Side-chain swaps in a minibinder against a Burkholderiaceae DNA-binding protein

The target was a DNA-binding protein from Burkholderiaceae.

Target sequence: MNKQELIDAVASATGSSKAIAGEAIDAVIGAITEAVVKGDTVQLIGFGSFSQGERAARTGRNPSTGEEISIAAAKTVKFTAGKGFKDAVNGGAR

Starting minibinder: SNNEIFYKRLFYIALIIYAKKLAEKTGDEELLKAAKDFGGYYYKRVEGMTDDEFAKLTQSPEFQEKYQKLMTALKKEEQQ

Predicted structure:
């Protein structure tokens, strides 16, 4: 499913126009992106939360040369699904 | 189906965020009031709801009235 198919599915399920569904989806993505970049958490009640995560620095090897390389620590983006989402994935939320 | 309820949960949150952002950008106080009214109503009720409870809420006359008031205000602002 691509973004346009998601917009179409949301519009169909809610009875909204595709234009408004698209603007709403863009707005929530933008809000999540802006907040998580700043290190803030976005909690979407009934869905899940988005936050900044962290991957520690580590070492690896260059597969072409065999040389040991340093892989720097990085910030990541973390999603934590809410109960309703987890239950729906398992087909058991009633 | 359960997929429809999942899309609705995402959409209503996204709609509240969009409407507030648009109202703040444009200074549209009617839209801001409608977004806050729907948003307050929505968030107070949906925490912890099962999908069956959520479906009943979204089909209720009070939910639909507040939702349609928000959508009317959104359409008016977008026409400007």
């Amino acid at each position: 499913m691509n973004k346009q198919e998601l917009i179409d599915a949301v519009a169909s399920a809610t009875g909204s126009s595709k234009a408004i569904a698209g603007e709403a989806i863009d707005a929530v993505i933008g809000a999540i992106t802006e907040a998580v970049v700043k290190g803030d958490t976005v909690q979407l009640i009934g869905f899940g939360s988005f936050s900044q995560g962290e991957r520690a620095a580590r070492t690896g090897r260059n597969p072409s040369t065999g040389e040991e390389i340093s892989i720097a620590a990085a910030k990541t983006v973390k999603f934590t699904a809410g109960k309703g989402f987890k239950d729906a994935v398992n087909g058991g939320a009633r | 189906s359960n997929n429809e309820i999942f899309y609705k949960r995402l959409f209503y949150i996204a709609l509240i965020i969009y409407a507030k952002k648009l109202a703040e950008k444009t200074g549209d106080e009617e839209l801001l009031k409608a977004a806050k009214d729907f948003g307050g109503y929505y968030y107070k009720r949906v925490e912890g709801m099962t999908d069956d409870e959520f479906a009943k809420l979204t089909q209720s006359p009070e939910f639909q009235e507040k939702y349609q008031k928000l959508m009317t205000a959104l359409k008016k602002e977008e026409q400007q």

All structures and binding outcomes described here were computed, and none was measured in an assay.

The first candidate was F6M+R45N. F6, in the binder's first helix, rested against target F47 and F85, while R45, in its second helix, had no lasting contact with the target. Predicted binding was improved, and this became the current lead. M6 kept both aromatic partners. Binder R9, I13 and I17 picked up target G46, I45 and A31, respectively, and binder L10 left target F47. A flexible methionine may have let the helix settle differently, though its effect was not separated from that of R45N.

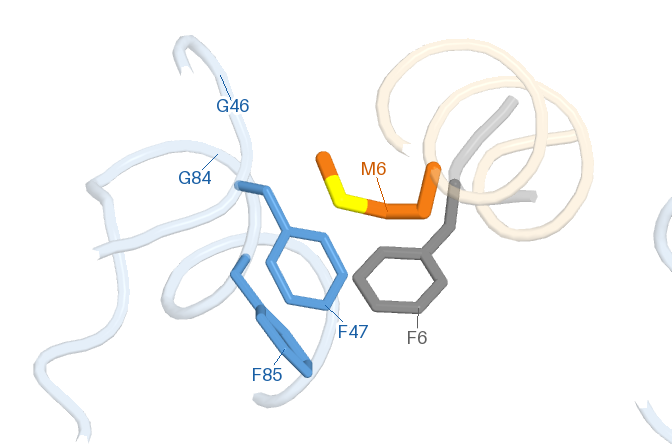
Binder swap F6M, with the old side chain in gray, the new one in orange, and target G46, F47, G84 and F85 in blue. Here and below, any dashes link polar atoms that lie close in one sampled model; a bond that most other predictions lack is treated as absent in the text.

I17F changed a first-helix isoleucine that lay against target A27, V28 and A31. The swap was predicted to be tolerated, with binding about unchanged, and it was not carried forward. The phenylalanine kept those partners and also reached target L44. This nonpolar patch apparently had room for a ring but offered little reward for it.

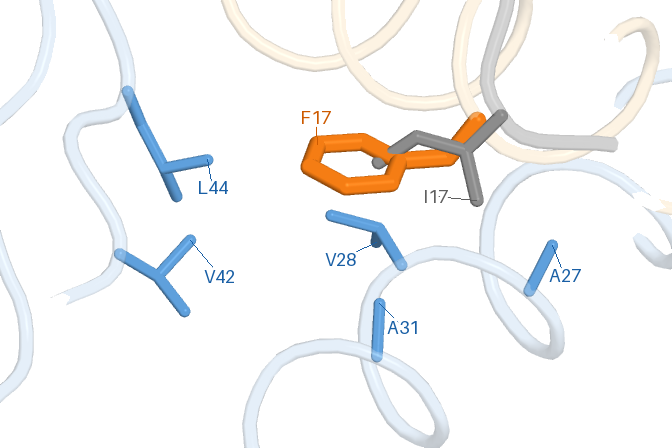
Binder swap I17F with target A27, V28, A31, V42 and L44.

Y43F+M71E altered the binder's second and fourth helices, where Y43 touched target I45 and M71 touched target I20. Predicted affinity fell sharply, and the current lead stayed. The candidate could not be placed reliably on the target. Putting a charge against the nonpolar target I20 was a plausible cost, but removal of the tyrosine hydroxyl could also have contributed.

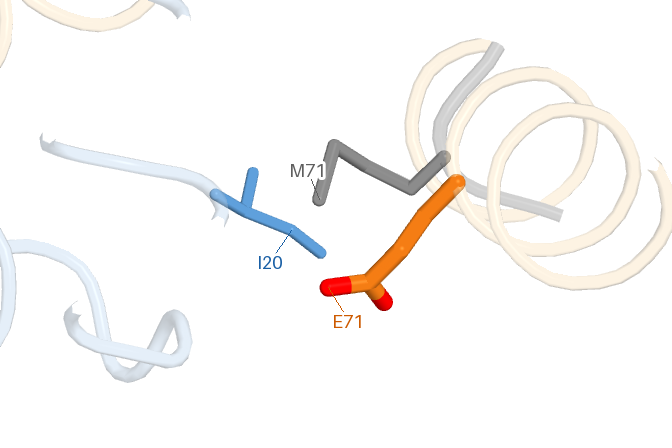
Binder swap M71E beside target I20.

Y43D replaced the same tyrosine, beside target loop residue I45, with a short acidic side chain. This gave a predicted gain and became the current lead. D43 still touched target I45. Binder R9 went from simple contact with target G46 to a hydrogen bond with its backbone, and binder L10 reached target L6, while binder F11 and I13 lost target A24 and I45, respectively. Removing the ring may have let the target loop sit better for that hydrogen bond.

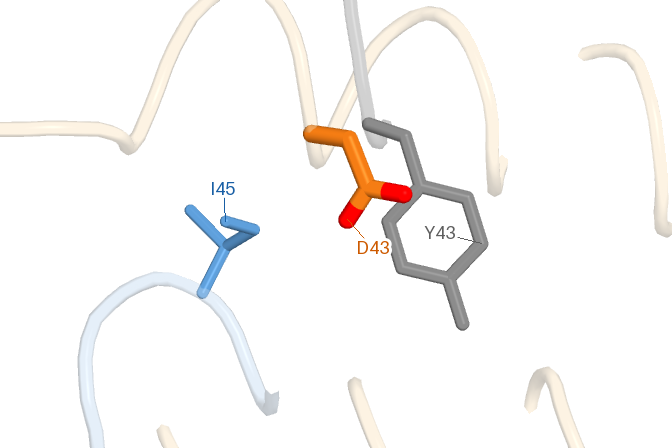
Binder swap Y43D next to target I45.

In Y7I+D43F, the first-helix tyrosine being replaced spanned target L6, A9, V10 and A13, and the aspartate touched target I45. The pair was predicted to be severely damaging and was dropped. No dependable bound arrangement emerged. Isoleucine may have covered too little of the target helix, or a ring at binder position 43 may have crowded the target loop.

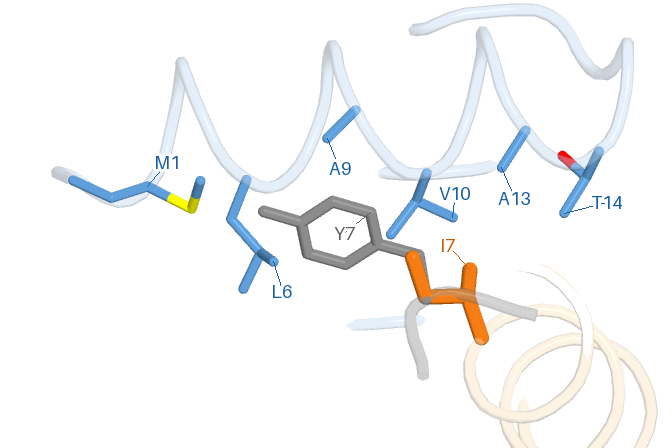
Binder swap Y7I among target M1, L6, A9, V10, A13 and T14.

L10F enlarged a first-helix leucine that contacted target L6 in the current lead. The result was a large predicted loss, so leucine stayed. The ring met target I25 and V28 instead, and the hydrogen bond from binder R9 to target G46 disappeared. The added bulk probably shifted the helix at the expense of its hold on the loop.

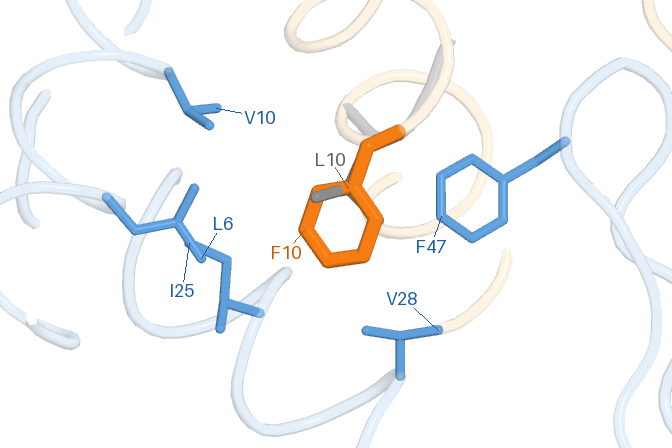
Binder swap L10F with target L6, V10, I25, V28 and F47.

A14G removed a first-helix methyl group that sat against target A24 and V28. Predicted binding was reduced, and the swap was set aside. Glycine only grazed target A24, A27 and V28. Binder F11 gained target A21 and A24, but binder M6 lost target F85, binder L10 lost target L6, and the R9 hydrogen bond was gone. Alanine likely both filled a small space and steadied the helix, which glycine tends to loosen.

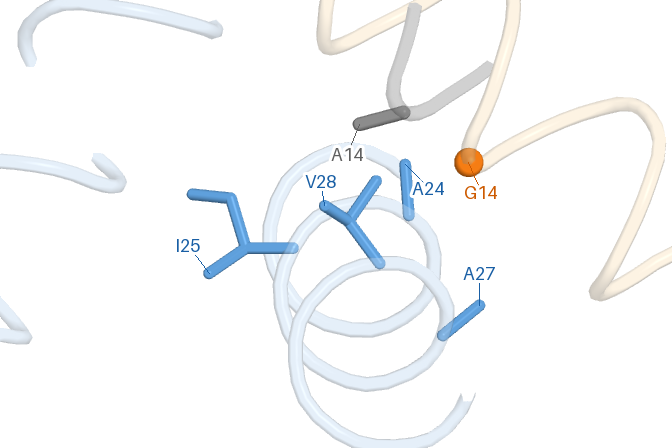
Binder swap A14G facing target A24, I25, A27 and V28.

R9L+I17V changed two first-helix residues: the arginine bonded to the backbone of target G46 and the isoleucine lying on target A27 and V28. Predicted affinity fell, and neither swap was kept. Binder L9 rested against target G46 and F47, while V17 retained the isoleucine's partners. A leucine side chain cannot donate a hydrogen bond, which offered one explanation, although valine's smaller surface might also have mattered.

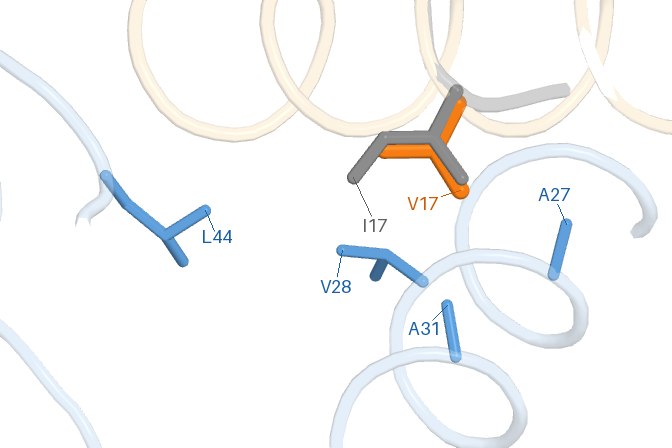
Binder swap I17V with target A27, V28, A31 and L44.

V46I+K75R involved a second-helix valine touching target I45 and a fourth-helix lysine that just brushed target I20. Predicted binding was greatly reduced, leaving the current lead in place. Binder I46 still met target I45, but R75 made no persistent contact. Binder Y7 lost target L6, and R9 lost its hydrogen bond. An extra methyl group beside the target loop may have disturbed the fit, though the contacts did not fully explain so large an effect from such conservative swaps.

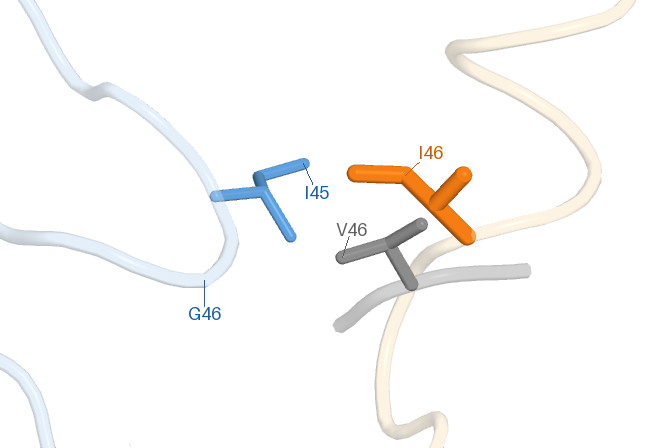
Binder swap V46I beside target I45 and G46.

F11W+I17R returned to the first helix, where F11 covered target V10, T14, S16 and I20, and I17 met target A27 and V28. A steep predicted loss followed, and the candidate was discarded. Its position on the target was too uncertain for contacts to be read. Tryptophan might have been too large for its site, and arginine brought a charge to a nonpolar patch; either could have been responsible.

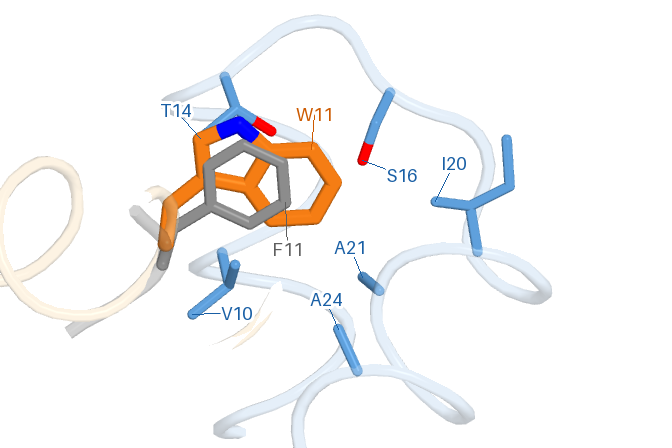
Binder swap F11W among target V10, T14, S16, I20, A21 and A24.

E4N+V46M replaced a glutamate early in the first helix, which touched target A13, and the valine next to target I45. This combination was predicted to be highly damaging and was not retained. It yielded no trustworthy complex. Both candidates that enlarged binder V46 had now fared poorly, suggesting limited room at the loop, but each carried a second swap that could have been the cause.

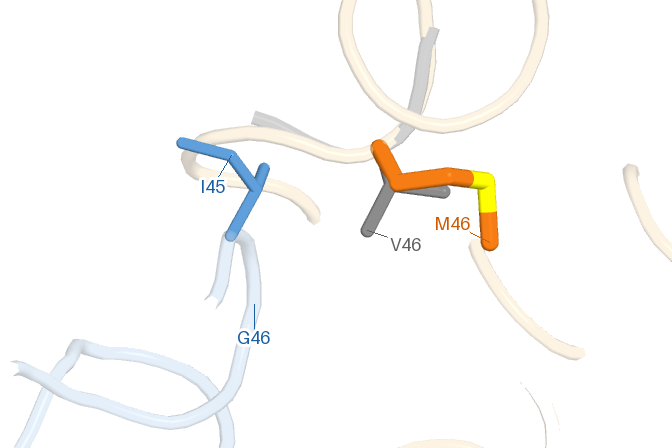
Binder swap V46M, laid onto the earlier design's pose, with target I45 and G46.

M6E+D43E put glutamate in place of the methionine on target F47 and F85 and the aspartate on target I45. Predicted affinity fell a long way, and the current lead stood. No binding mode could be assigned with confidence. Burying a carboxylate against aromatic rings seemed the likelier difficulty, although the longer side chain at binder position 43 was not examined alone.

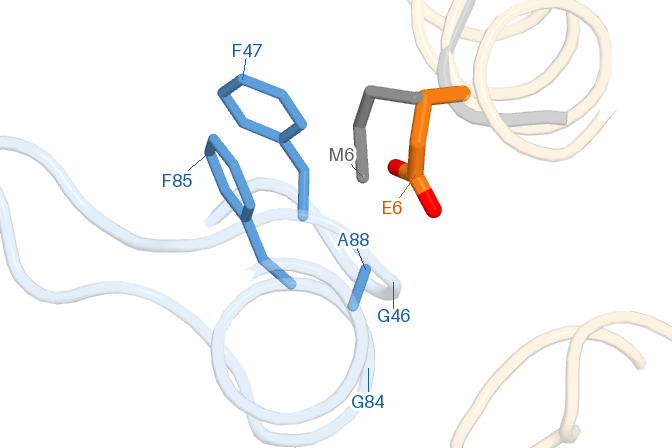
Binder swap M6E with target G46, F47, G84, F85 and A88.

D43W exchanged the second-helix aspartate beside target I45 for tryptophan. The swap was predicted to be strongly damaging, so aspartate remained. The binder found no convincing placement. Together with Y43D, this single swap suggested that a small polar residue suited the position better than a large ring. The candidates carrying phenylalanine or glutamate there were compatible with a preference for small size, without establishing it.

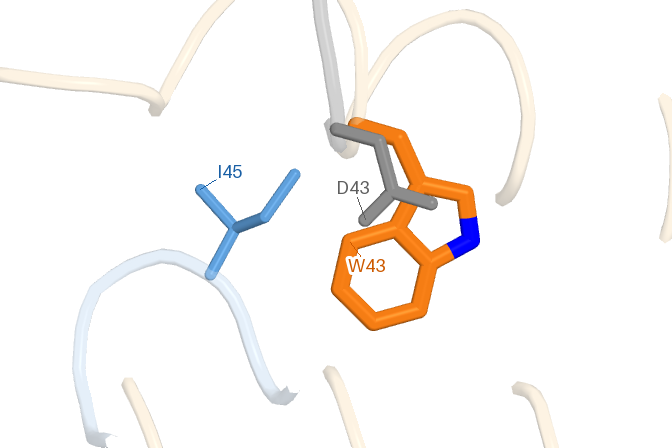
Binder swap D43W next to target I45.

E47F changed a glutamate in the loop after the binder's second helix, another residue in contact with target I45. It brought a large predicted loss and was left behind. The modelled complex was too doubtful to show where the ring went. Although phenylalanine and isoleucine often pack well, this edge of the interface may have needed a flexible side chain whose charged tip could stay in water.

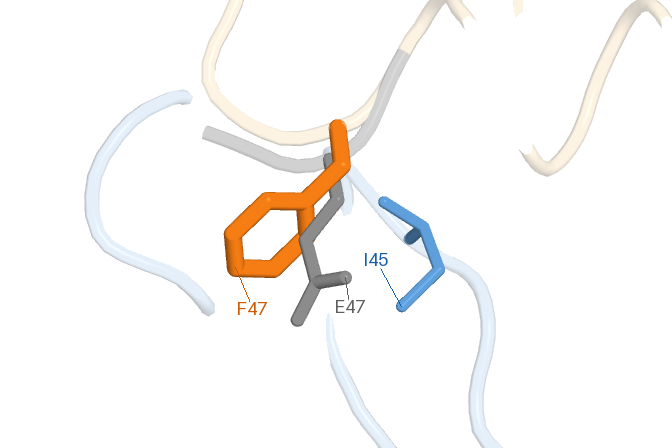
Binder swap E47F near target I45.

F11A removed the first-helix ring that lay across target V10, T14, S16 and I20. Predicted binding was reduced, and phenylalanine was kept. Of those partners, alanine reached only V10. Binder E4 lost target A13, and binder Y7 lost target L6 and V10. Meanwhile, binder L15 came against target T14 and A24, and binder Y67 formed a hydrogen bond to the backbone of target T14. These new contacts may have partly made up for the missing ring.

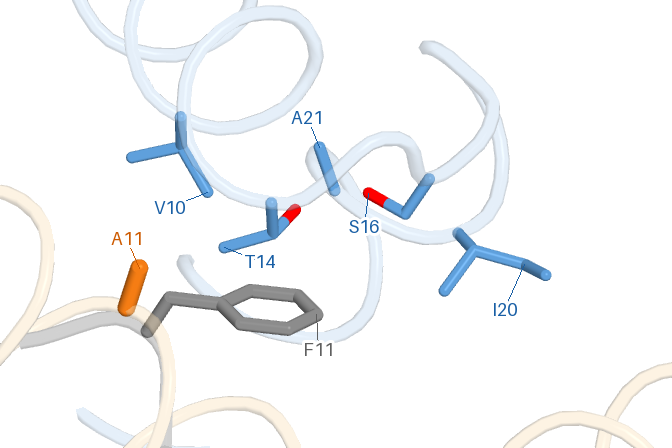
Binder swap F11A with target V10, T14, S16, I20 and A21.

K8R+K75Q replaced two lysines at the margin of the interface. K8 in the first helix skimmed target A13 and T14, and K75 in the fourth skimmed target I20. Predicted affinity fell steeply, and both lysines stayed. Binder R8 made a hydrogen bond to the backbone of target A13, Q75 remained in faint contact with target I20, and binder L10 lost target L6. These modest changes did not account for the size of the predicted loss.

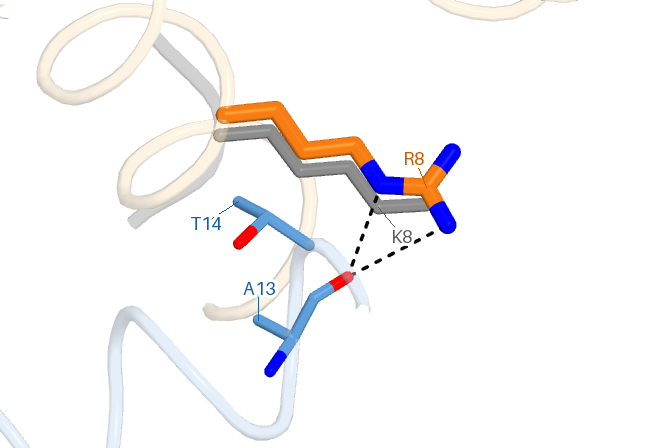
Binder swap K8R beside target A13 and T14.

A14V+Y42M changed the alanine facing target A24 and V28, along with a second-helix tyrosine in light contact with target I45. Predicted binding was much reduced, and the candidate went no further. Its bound geometry was unresolved. A branched valine may have been too wide where the binder and target helices came close, though a contribution from Y42M could not be excluded.

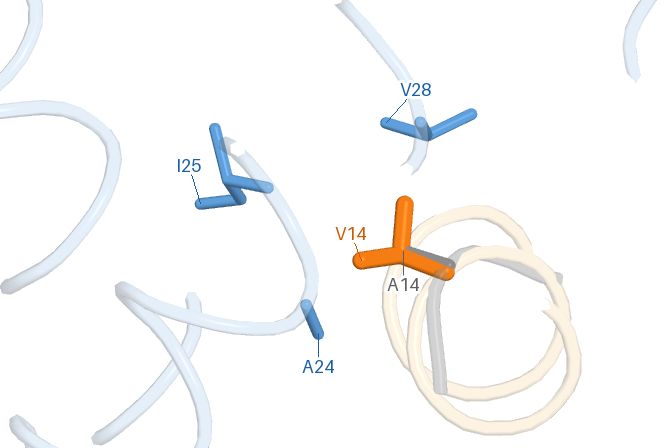
Binder swap A14V, laid onto the earlier design's pose, with target A24, I25 and V28.

K33Q+D51N neutralized two charges. K33 in the second helix had no stable contact with the target, and D51 in the third only just reached target A88. The pair was predicted to be advantageous and became the current lead. Q33 still lacked a lasting partner, whereas N51 sat against target G84 and hydrogen-bonded to its backbone. Binder M6 also gained target G84, and binder R9 added packing against target G46. Binder L10 lost target L6, and binder D43 and E47 left target I45. Unlike aspartate, asparagine can donate a side-chain hydrogen bond, which made D51N a plausible contributor, but neither swap was tried alone.

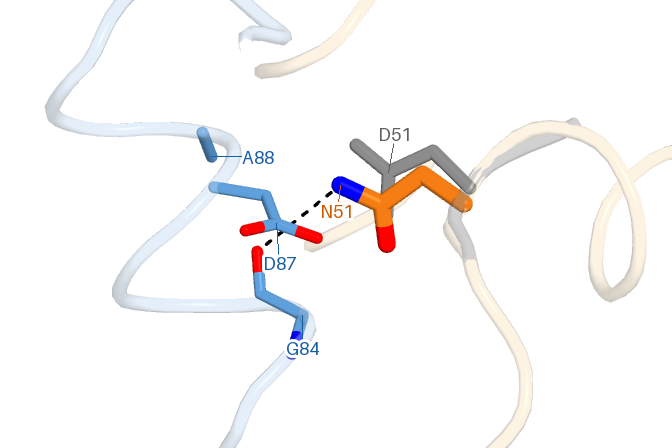
Binder swap D51N with target G84, D87 and A88.

That candidate was the best overall. It carried F6M+K33Q+Y43D+R45N+D51N, showed a large predicted gain over the starting design, and had a confidently modelled interface.

Final minibinder: SNNEIMYKRLFYIALIIYAKKLAEKTGDEELLQAAKDFGGYYDKNVEGMTNDEFAKLTQSPEFQEKYQKLMTALKKEEQQ

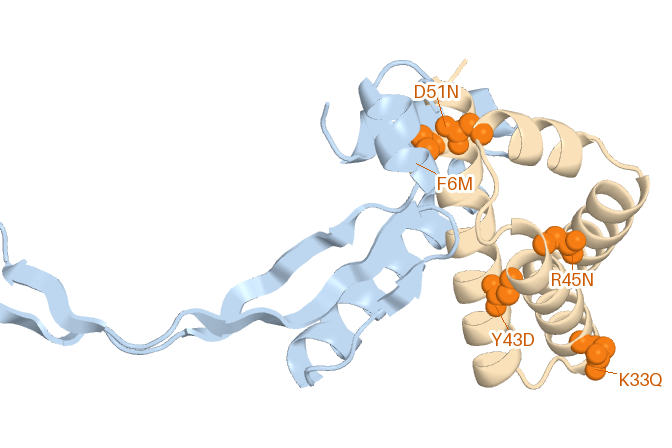
The whole final complex, with the target in pale blue, the binder in pale orange and the side chains that differ from the start as orange spheres.

The predictions favored a binder whose first helix laid a closely fitted, mostly nonpolar face on the target. Aromatic side chains covered the broad patches: binder Y7 on target L6, A9, V10 and A13, binder F11 on target V10, T14, S16 and I20, and binder Y18, which was never varied, on target E23, A24 and A27. Between them, size mattered. Leucine was preferred to phenylalanine at binder position 10, and alanine to glycine at position 14. Binder I13 lay on target L44, and position 17 accepted either isoleucine or phenylalanine against target A27 and V28. Position 6 appeared to need a nonpolar residue, with methionine finally touching target F47, G84, F85 and A88.

Around that face, the favored design offered hydrogen-bond donors to the target backbone, from R9 to target G46 and from N51 to target G84. It kept a short aspartate at binder position 43, a compact V46 against target I45, and M71 and K75 against target I20.

The single swaps argued most clearly against large rings at binder positions 10, 43 and 47 and against trimming binder F11 or A14. Less certainly, the paired swaps argued against charges at binder positions 6, 17 and 71, larger residues at 14 and 46, and giving up Y7 or R9. An added contact or hydrogen bond was not in itself enough for a predicted gain.